# A helical minibinder against an ArnR1-like winged helix domain

A methionine, set among leucines along a helix, marked the centre of the binding site on the target, an ArnR1-like winged helix-turn-helix domain-containing protein from a Desulfurococcaceae archaeon. All structures and binding effects described here were predicted by computation rather than measured.

Target sequence: MVRGSPSTQAVAILEIAAKLGGVVSGEALYAELRKLSDISFGEFLRLLMVLELRGLVRVTTASESRFFIHLTERAIKILTTRELPEEE

Starting binder, 91 residues: SDRALMAELLEALGDGDEARFVEAAERIHRDPEAKRAFLAFLDRYGQIAVDHAGPERAEKIRRRRALAKRRLREGSPEVFARQLLLYLEIN

Predicted starting complex, target first:
């Protein structure tokens, strides 16, 4: 199991959300992230809070205790730019 | 901005940087508008945490969150930082 820094885990959240279509249920995203680390749900929520405050996701709630994570246009732009070759 | 300050606080928590955390908490505490916005933001995520926990555990968590939230409104800057740490313990 790979343990990452908070910034590495935050990037992983964004990449998984993009892979799953840019709008993803919180449960599905958390399940995928758990494959990569033993992050607690509380730690996951704290990362989402940072991402939302930084304008990279929007977290919405639906009826019946479900919540969804929406990548913002800014997040998609960052992920697309990061995929460009940047090696020296 | 208020959102940048709130993000700095949460980032400091994740980094284990106590000095940055306390500084951000004190700045939020001293600004009533920022404090109100941050507590509302935390409450929305607290509801997500409660919903994840299931009905029985949710009631205990909800009561503890309400008490902690009341303390956060009334404390000194140092007390605010400590109570904020307790409030952010979401599992």
């Amino acid at each position: 199991m790979v343990r990452g820094s908070p910034s590495t885990q935050a990037v992983a959240i964004l990449e998984i959300a993009a892979k799953l279509g840019g709008v993803v249920s919180g449960e599905a995203l958390y399940a995928e992230l758990r494959k990569l680390s033993d992050i607690s749900f509380g730690e996951f929520l704290r990362l989402l809070m940072v991402l939302e405050l930084r304008g990279l996701v929007r977290v919405t709630t639906a009826s019946e205790s479900r919540f969804f994570i929406h990548l913002t246009e800014r997040a998609i732009k960052i992920l697309t730019t990061r995929e460009l070759p940047e090696e020296e | 901005s208020d959102r940048a300050l709130m993000a700095e606080l949460l980032e400091a928590l994740g980094d284990g940087d106590e000095a940055r955390f306390v500084e951000a908490a004190e700045r939020i505490h001293r600004d009533p508008e920022a404090k109100r916005a941050f507590l509302a933001f935390l409450d929305r995520y607290g509801q997500i945490a409660v919903d994840h926990a299931g009905p029985e555990r949710a009631e205990k968590i909800r009561r503890r969150r309400a008490l902690a939230k009341r303390r956060l409104r009334e404390g000194s800057p140092e007390v605010f930082a400590r109570q904020l740490l307790l409030y952010l313990e979401i599992n």

That methionine, target M49, lay against binder L10 from helix 1 and binder F41 and Y45 from helix 3. Helix 1 also covered target V50, L53 and R54, while helix 3 ran past target E52 and V59 toward target F41 and F67. Each design was made from, and compared with, the best so far, called the baseline.

## The rim of the central patch

G14->W/F41->N/R44->V was predicted to make the binder less potent than the baseline. On helix 1, tryptophan reached target P6, E43 and L47, where glycine had made no steady contact. On helix 3, asparagine kept the phenylalanine's contact with target M49 but left E52 and L53, and valine gave up the arginine's salt bridge to target E52 and hydrogen bond to the V59 backbone. The new packing apparently did not repay these losses, though no single change could be blamed.

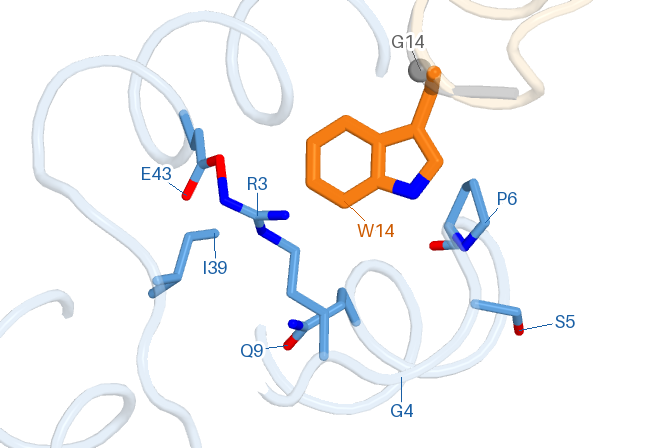
G14->W near target P6, Q9 and E43, with the old side chain gray, the new one orange and target residues blue. Each close-up shows one of several predicted models, with close polar atoms joined by dashes; the text goes by what most predictions agree on, which may be fewer bonds.

Binding was modelled for D51->K/L88->R, which neither helped nor hurt. Lysine on helix 3 stayed against target S65 and added a hydrogen bond to the target E64 backbone, while binder position 88, on helix 5, lost its backbone hydrogen bond to target R46. This edge seemed to tolerate a reversal of charge.

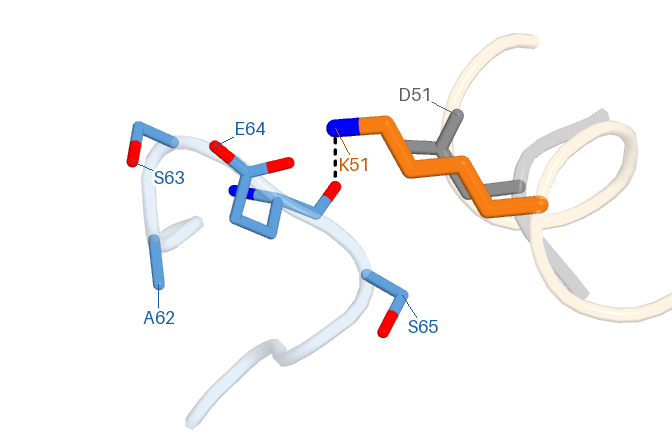
D51->K beside target S63, E64 and S65.

For A4->E/H52->V, the prediction was a probable wash. Binder position 4 only grazed target R54, before and after. Valine on helix 3 kept the histidine's contact with target F41 and added F67, a reasonable pairing of a nonpolar side chain with aromatic rings, but binder I48 slipped off target F41.

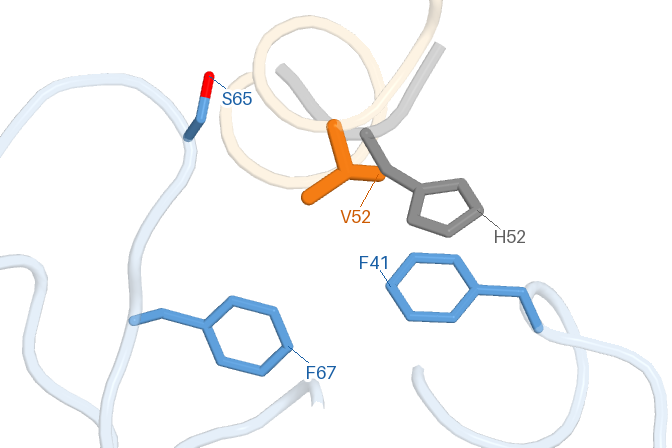
H52->V with target F41, S65 and F67.

## Around target E52 and L53

R3->N/A7->F/D15->H, all on helix 1, was computed to be probably a worse binder. Arginine had hydrogen-bonded to the target E52 backbone and rested on L53, whereas asparagine hardly reached either. Binder A7 had fitted against target L53 and R54, but phenylalanine met only R54, and position 15 stayed out of contact. Binder E11 also lost target V50 and its salt bridge to R54, suggesting that a ring crowded a space suited to alanine.

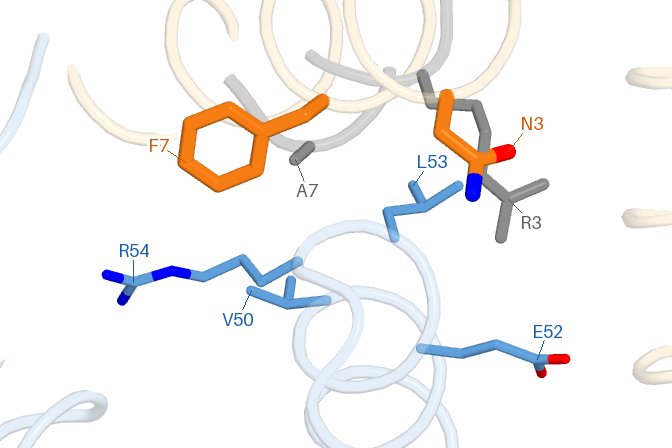
A7->F and R3->N beside target V50, E52, L53 and R54.

By prediction, R3->M/Y45->K may have weakened binding. Methionine kept target L53 but lost the hydrogen bond to the E52 backbone. The binder's tyrosine had lain among target L45, L48, M49 and V59, hydrogen-bonding to E52 and the L48 backbone. Lysine retained M49 and formed a salt bridge with E52, while binder R44 lost its links to target E52 and V59. A flexible, charged chain was probably a poor filling for this largely nonpolar pocket.

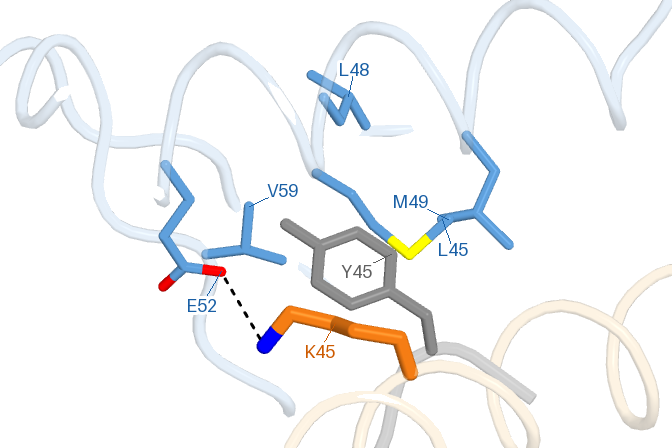
Y45->K among target L45, L48, M49, E52 and V59.

When R3->P/F41->Y was evaluated, predicted binding stayed about level. Proline, near the start of helix 1, gave up the arginine's hydrogen bond and only brushed target L53. Tyrosine preserved the ring's packing against target M49, E52 and L53 and added hydrogen bonds to E52 and the M49 backbone. Either gains and losses cancelled, or neither mattered much.

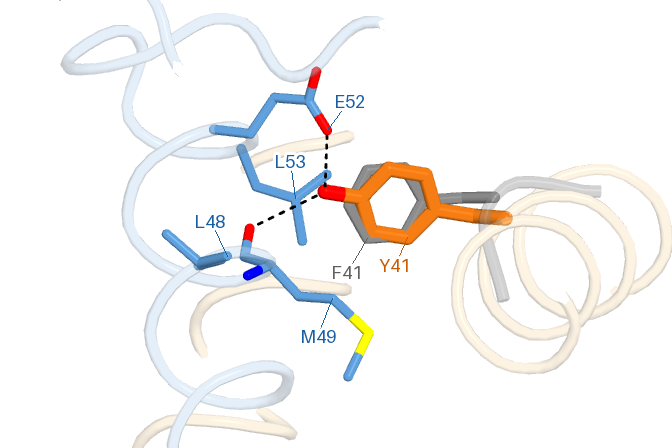
F41->Y against target L48, M49, E52 and L53.

The forecast for R3->K/R44->L was a probable draw. Lysine lay on target L53 without the arginine's hydrogen bond, and leucine abandoned the salt bridge to target E52 and the bond to the V59 backbone. These polar links, convincing as they looked, appeared dispensable.

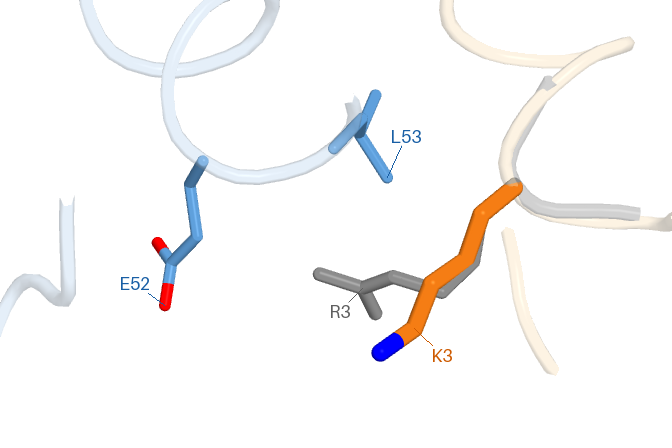
R3->K beside target E52 and L53.

R3->E/H52->M was modelled as probably a neutral change. Glutamate still rested on target L53 despite the reversed charge. Methionine extended the histidine's contact with target F41 to E27 and F67, while binder I48 again left target F41, so packing may simply have been redistributed. The starting design remained the baseline.

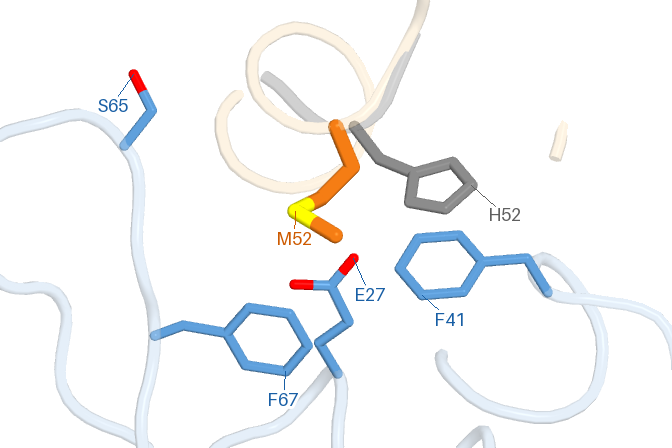
H52->M with target E27, F41, S65 and F67.

## Helix 1 over target V50 and R54

R3->I/L10->A/L13->W was expected to render the binder less potent. Isoleucine made no lasting contact. Binder L10 had covered target M49 and V50, but alanine touched L53 instead. Tryptophan settled on target R46 and V50, where leucine had only skimmed R46. Binder A7 and E11 both lost target R54, as though trading bulk between positions 10 and 13 had shifted the helix.

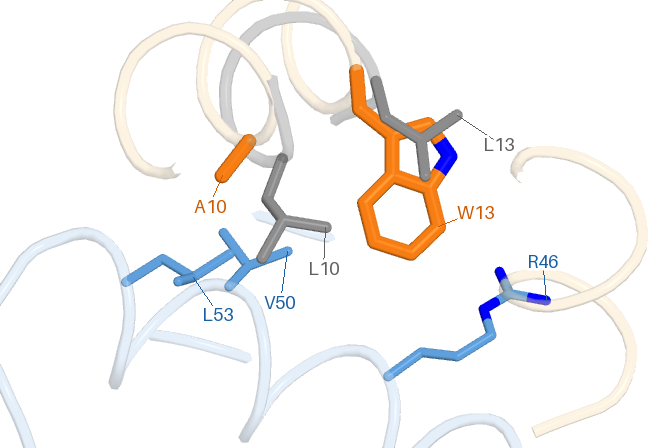
L10->A and L13->W near target R46, V50 and L53, with the old binder laid onto the new pose.

Binding was computed for E11->F/G14->E/E89->R, and it suffered. Phenylalanine lay against target R54 but replaced neither the glutamate's salt bridge to it nor its packing on V50. The new glutamate at binder position 14 touched target P6, and position 89, on helix 5, remained unengaged. Loss of the charge pair was a plausible cause, as was the added bulk at position 14.

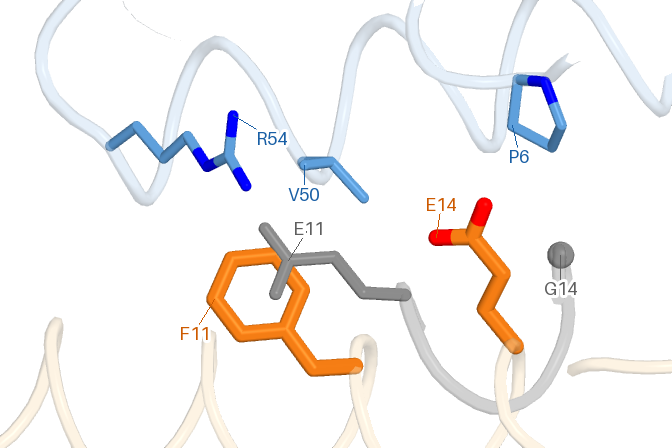
E11->F and G14->E with target P6, V50 and R54.

## The pocket under helix 3

E8->Q/Y45->F/H52->L amounted to a probable wash in the predictions. Binder position 8 stayed at the fringe of target R54, and leucine at 52 met target F67 as well as F41. Phenylalanine lacked the tyrosine's hydrogen bonds and its contact with target L45, yet sat against L48, M49, E52 and V59. Set beside the earlier lysine, this suggested that the ring mattered more than its hydroxyl.

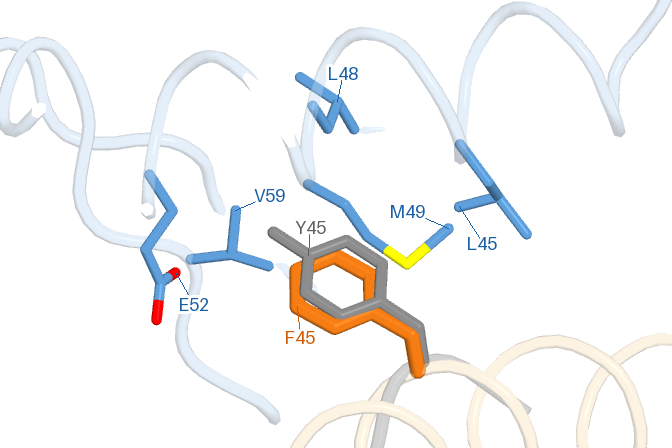
Y45->F among target L45, L48, M49, E52 and V59.

## Behind and beside the contact face

H29->R/R65->Y was predicted to be probably a better binder, and it became the baseline. Neither position, on helices 2 and 4 respectively, held a steady contact with the target before or after. Elsewhere, binder H52 gained a hydrogen bond to target E27, the binder L10 backbone bonded to target R46, and binder L88 met target G42, while binder Y45 lost its bond to the target L48 backbone. The R46 bond had also appeared in neutral and weaker designs, so the contacts offered no clear explanation, and the effect may have been indirect.

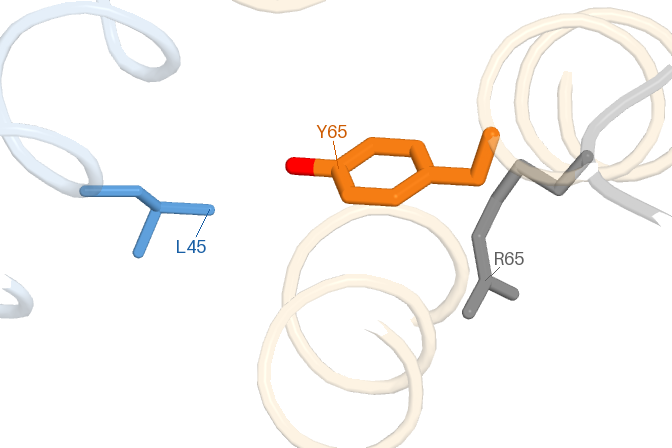
R65->Y with target L45.

E8->D/G14->W/R44->V may have left the binder less potent than the new baseline, according to the prediction. Aspartate turned a glancing contact with target R54 into a salt bridge. Tryptophan leaned on target L47, the binder L10 backbone lost target R46, and valine again dropped the links to target E52 and V59. Since leucine at 44 had shed those links harmlessly, suspicion fell on the tryptophan's bulk or on valine's poor fit to a helix.

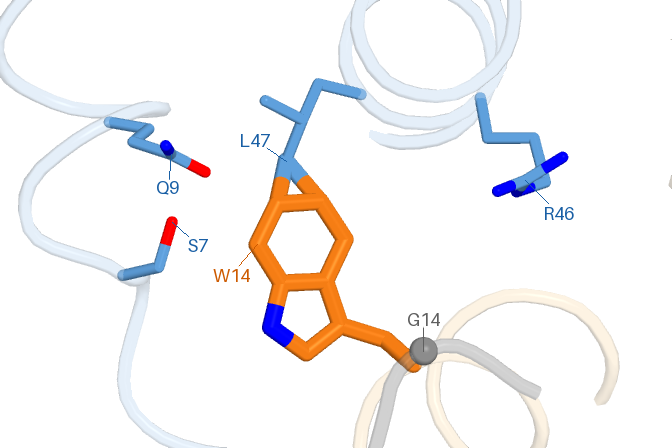
G14->W near target S7, Q9, R46 and L47.

Binding was modelled for A34->L/G46->A/R64->L, which helped, and these changes joined H29->R/R65->Y in the baseline. Positions 34 and 46 on helix 3 and 64 on helix 4 had no stable target contact in either form. Binder Y45 regained its bond to the target L48 backbone and binder N91 reached target F41, while binder I48 left target L45. Alanine favors a helix more than glycine does, and the leucines may have firmed the fold, but the contributions were not separated.

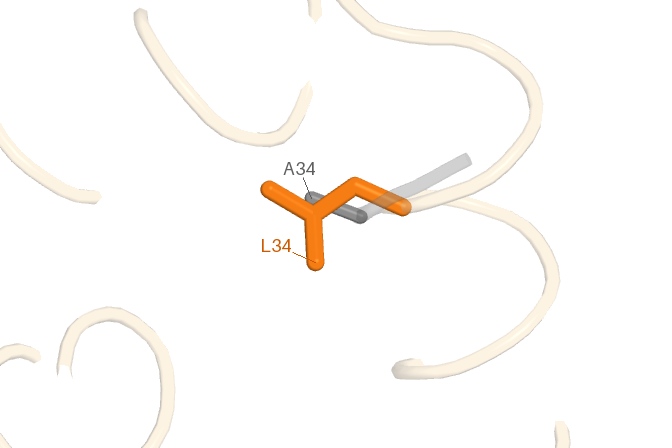
A34->L, with no target residue near enough to be drawn.

## Either side of target M49

For A4->G/L10->A, the prediction was a probable impairment, and a large one. Glycine lost a faint contact with target R54. At binder position 10, alanine gave up target M49 and the backbone bond to R46, lying instead against V50, L53 and R54, while binder R3 and A7 came off target L53. As before, helix 1 seemed to shift once the leucine was shortened, and glycine may have loosened it further.

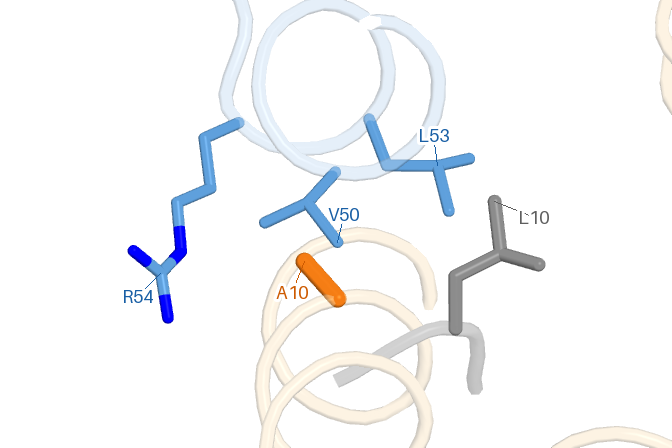
L10->A near target V50, L53 and R54, with the old binder laid onto the new pose.

E8->Y/L10->D/Y45->K was computed to be probably a far worse binder. No reliable bound arrangement emerged, so the new contacts could not be read. Binder E8 had been peripheral, but L10 and Y45 had both pressed on target M49. Burying charges against that nonpolar surface would be expected to cost dearly.

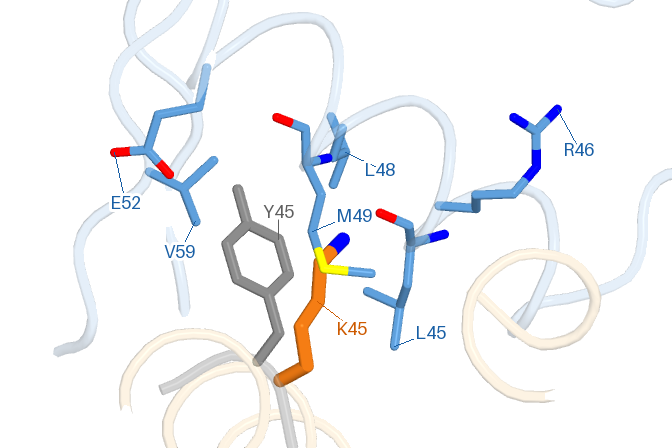
Y45->K with target L45, L48, M49, E52 and V59, the variant laid onto the earlier design's pose.

A7->E/D15->M/Y45->V was predicted to render the binder far less potent, and its placement on the target was likewise uncertain. Binder D15 had only grazed target P6. Glutamate brought size and charge where alanine had fitted against target L53 and R54, and valine was probably too short to span the tyrosine's pocket from target M49 to V59. Either could have undone the interface.

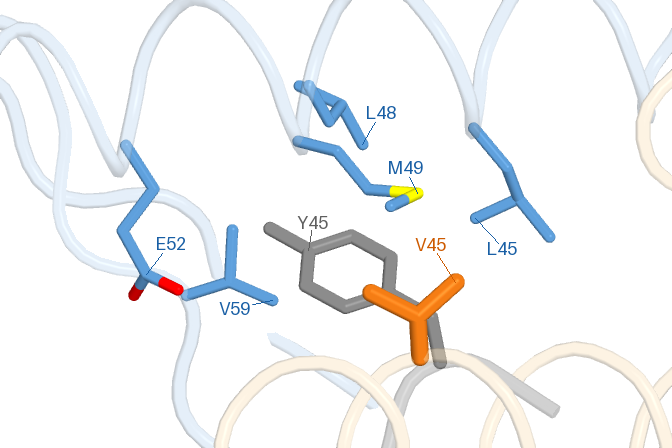
Y45->V with target L45, L48, M49, E52 and V59.

## The interface as a whole

The best design carried H29->R/A34->L/G46->A/R64->L/R65->Y. It had a confidently modelled interface and was predicted to bind far better than the start.

Final sequence: SDRALMAELLEALGDGDEARFVEAAERIRRDPELKRAFLAFLDRYAQIAVDHAGPERAEKIRRLYALAKRRLREGSPEVFARQLLLYLEIN

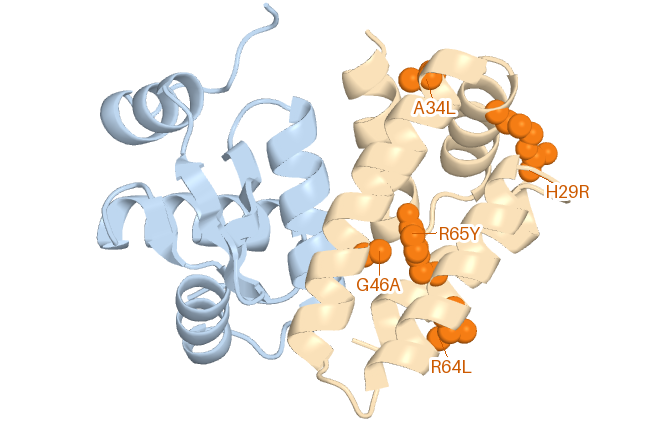
The final complex, with the target pale blue, the binder pale orange and side chains that differ from the start as orange spheres.

Changes always came in groups, so the preferences of single positions remained inferences. The predictions favored nonpolar cover for target M49 and its neighbours: leucine at binder position 10 and an aromatic ring, phenylalanine or tyrosine, at 41 and 45. Beside target R54 they favored a small alanine at binder position 7 and a salt-bridging glutamate at 11. Binder positions 3, 51, 52 and 88 tolerated substitution, and 44 accepted leucine.

Predicted binding fell in designs that shortened or charged binder positions 10 and 45, put asparagine at 41 or valine at 44, enlarged 7 or 14, or replaced the glutamate at 11 with a ring. The predictions favored keeping that contact face intact and adjusting the helices behind it.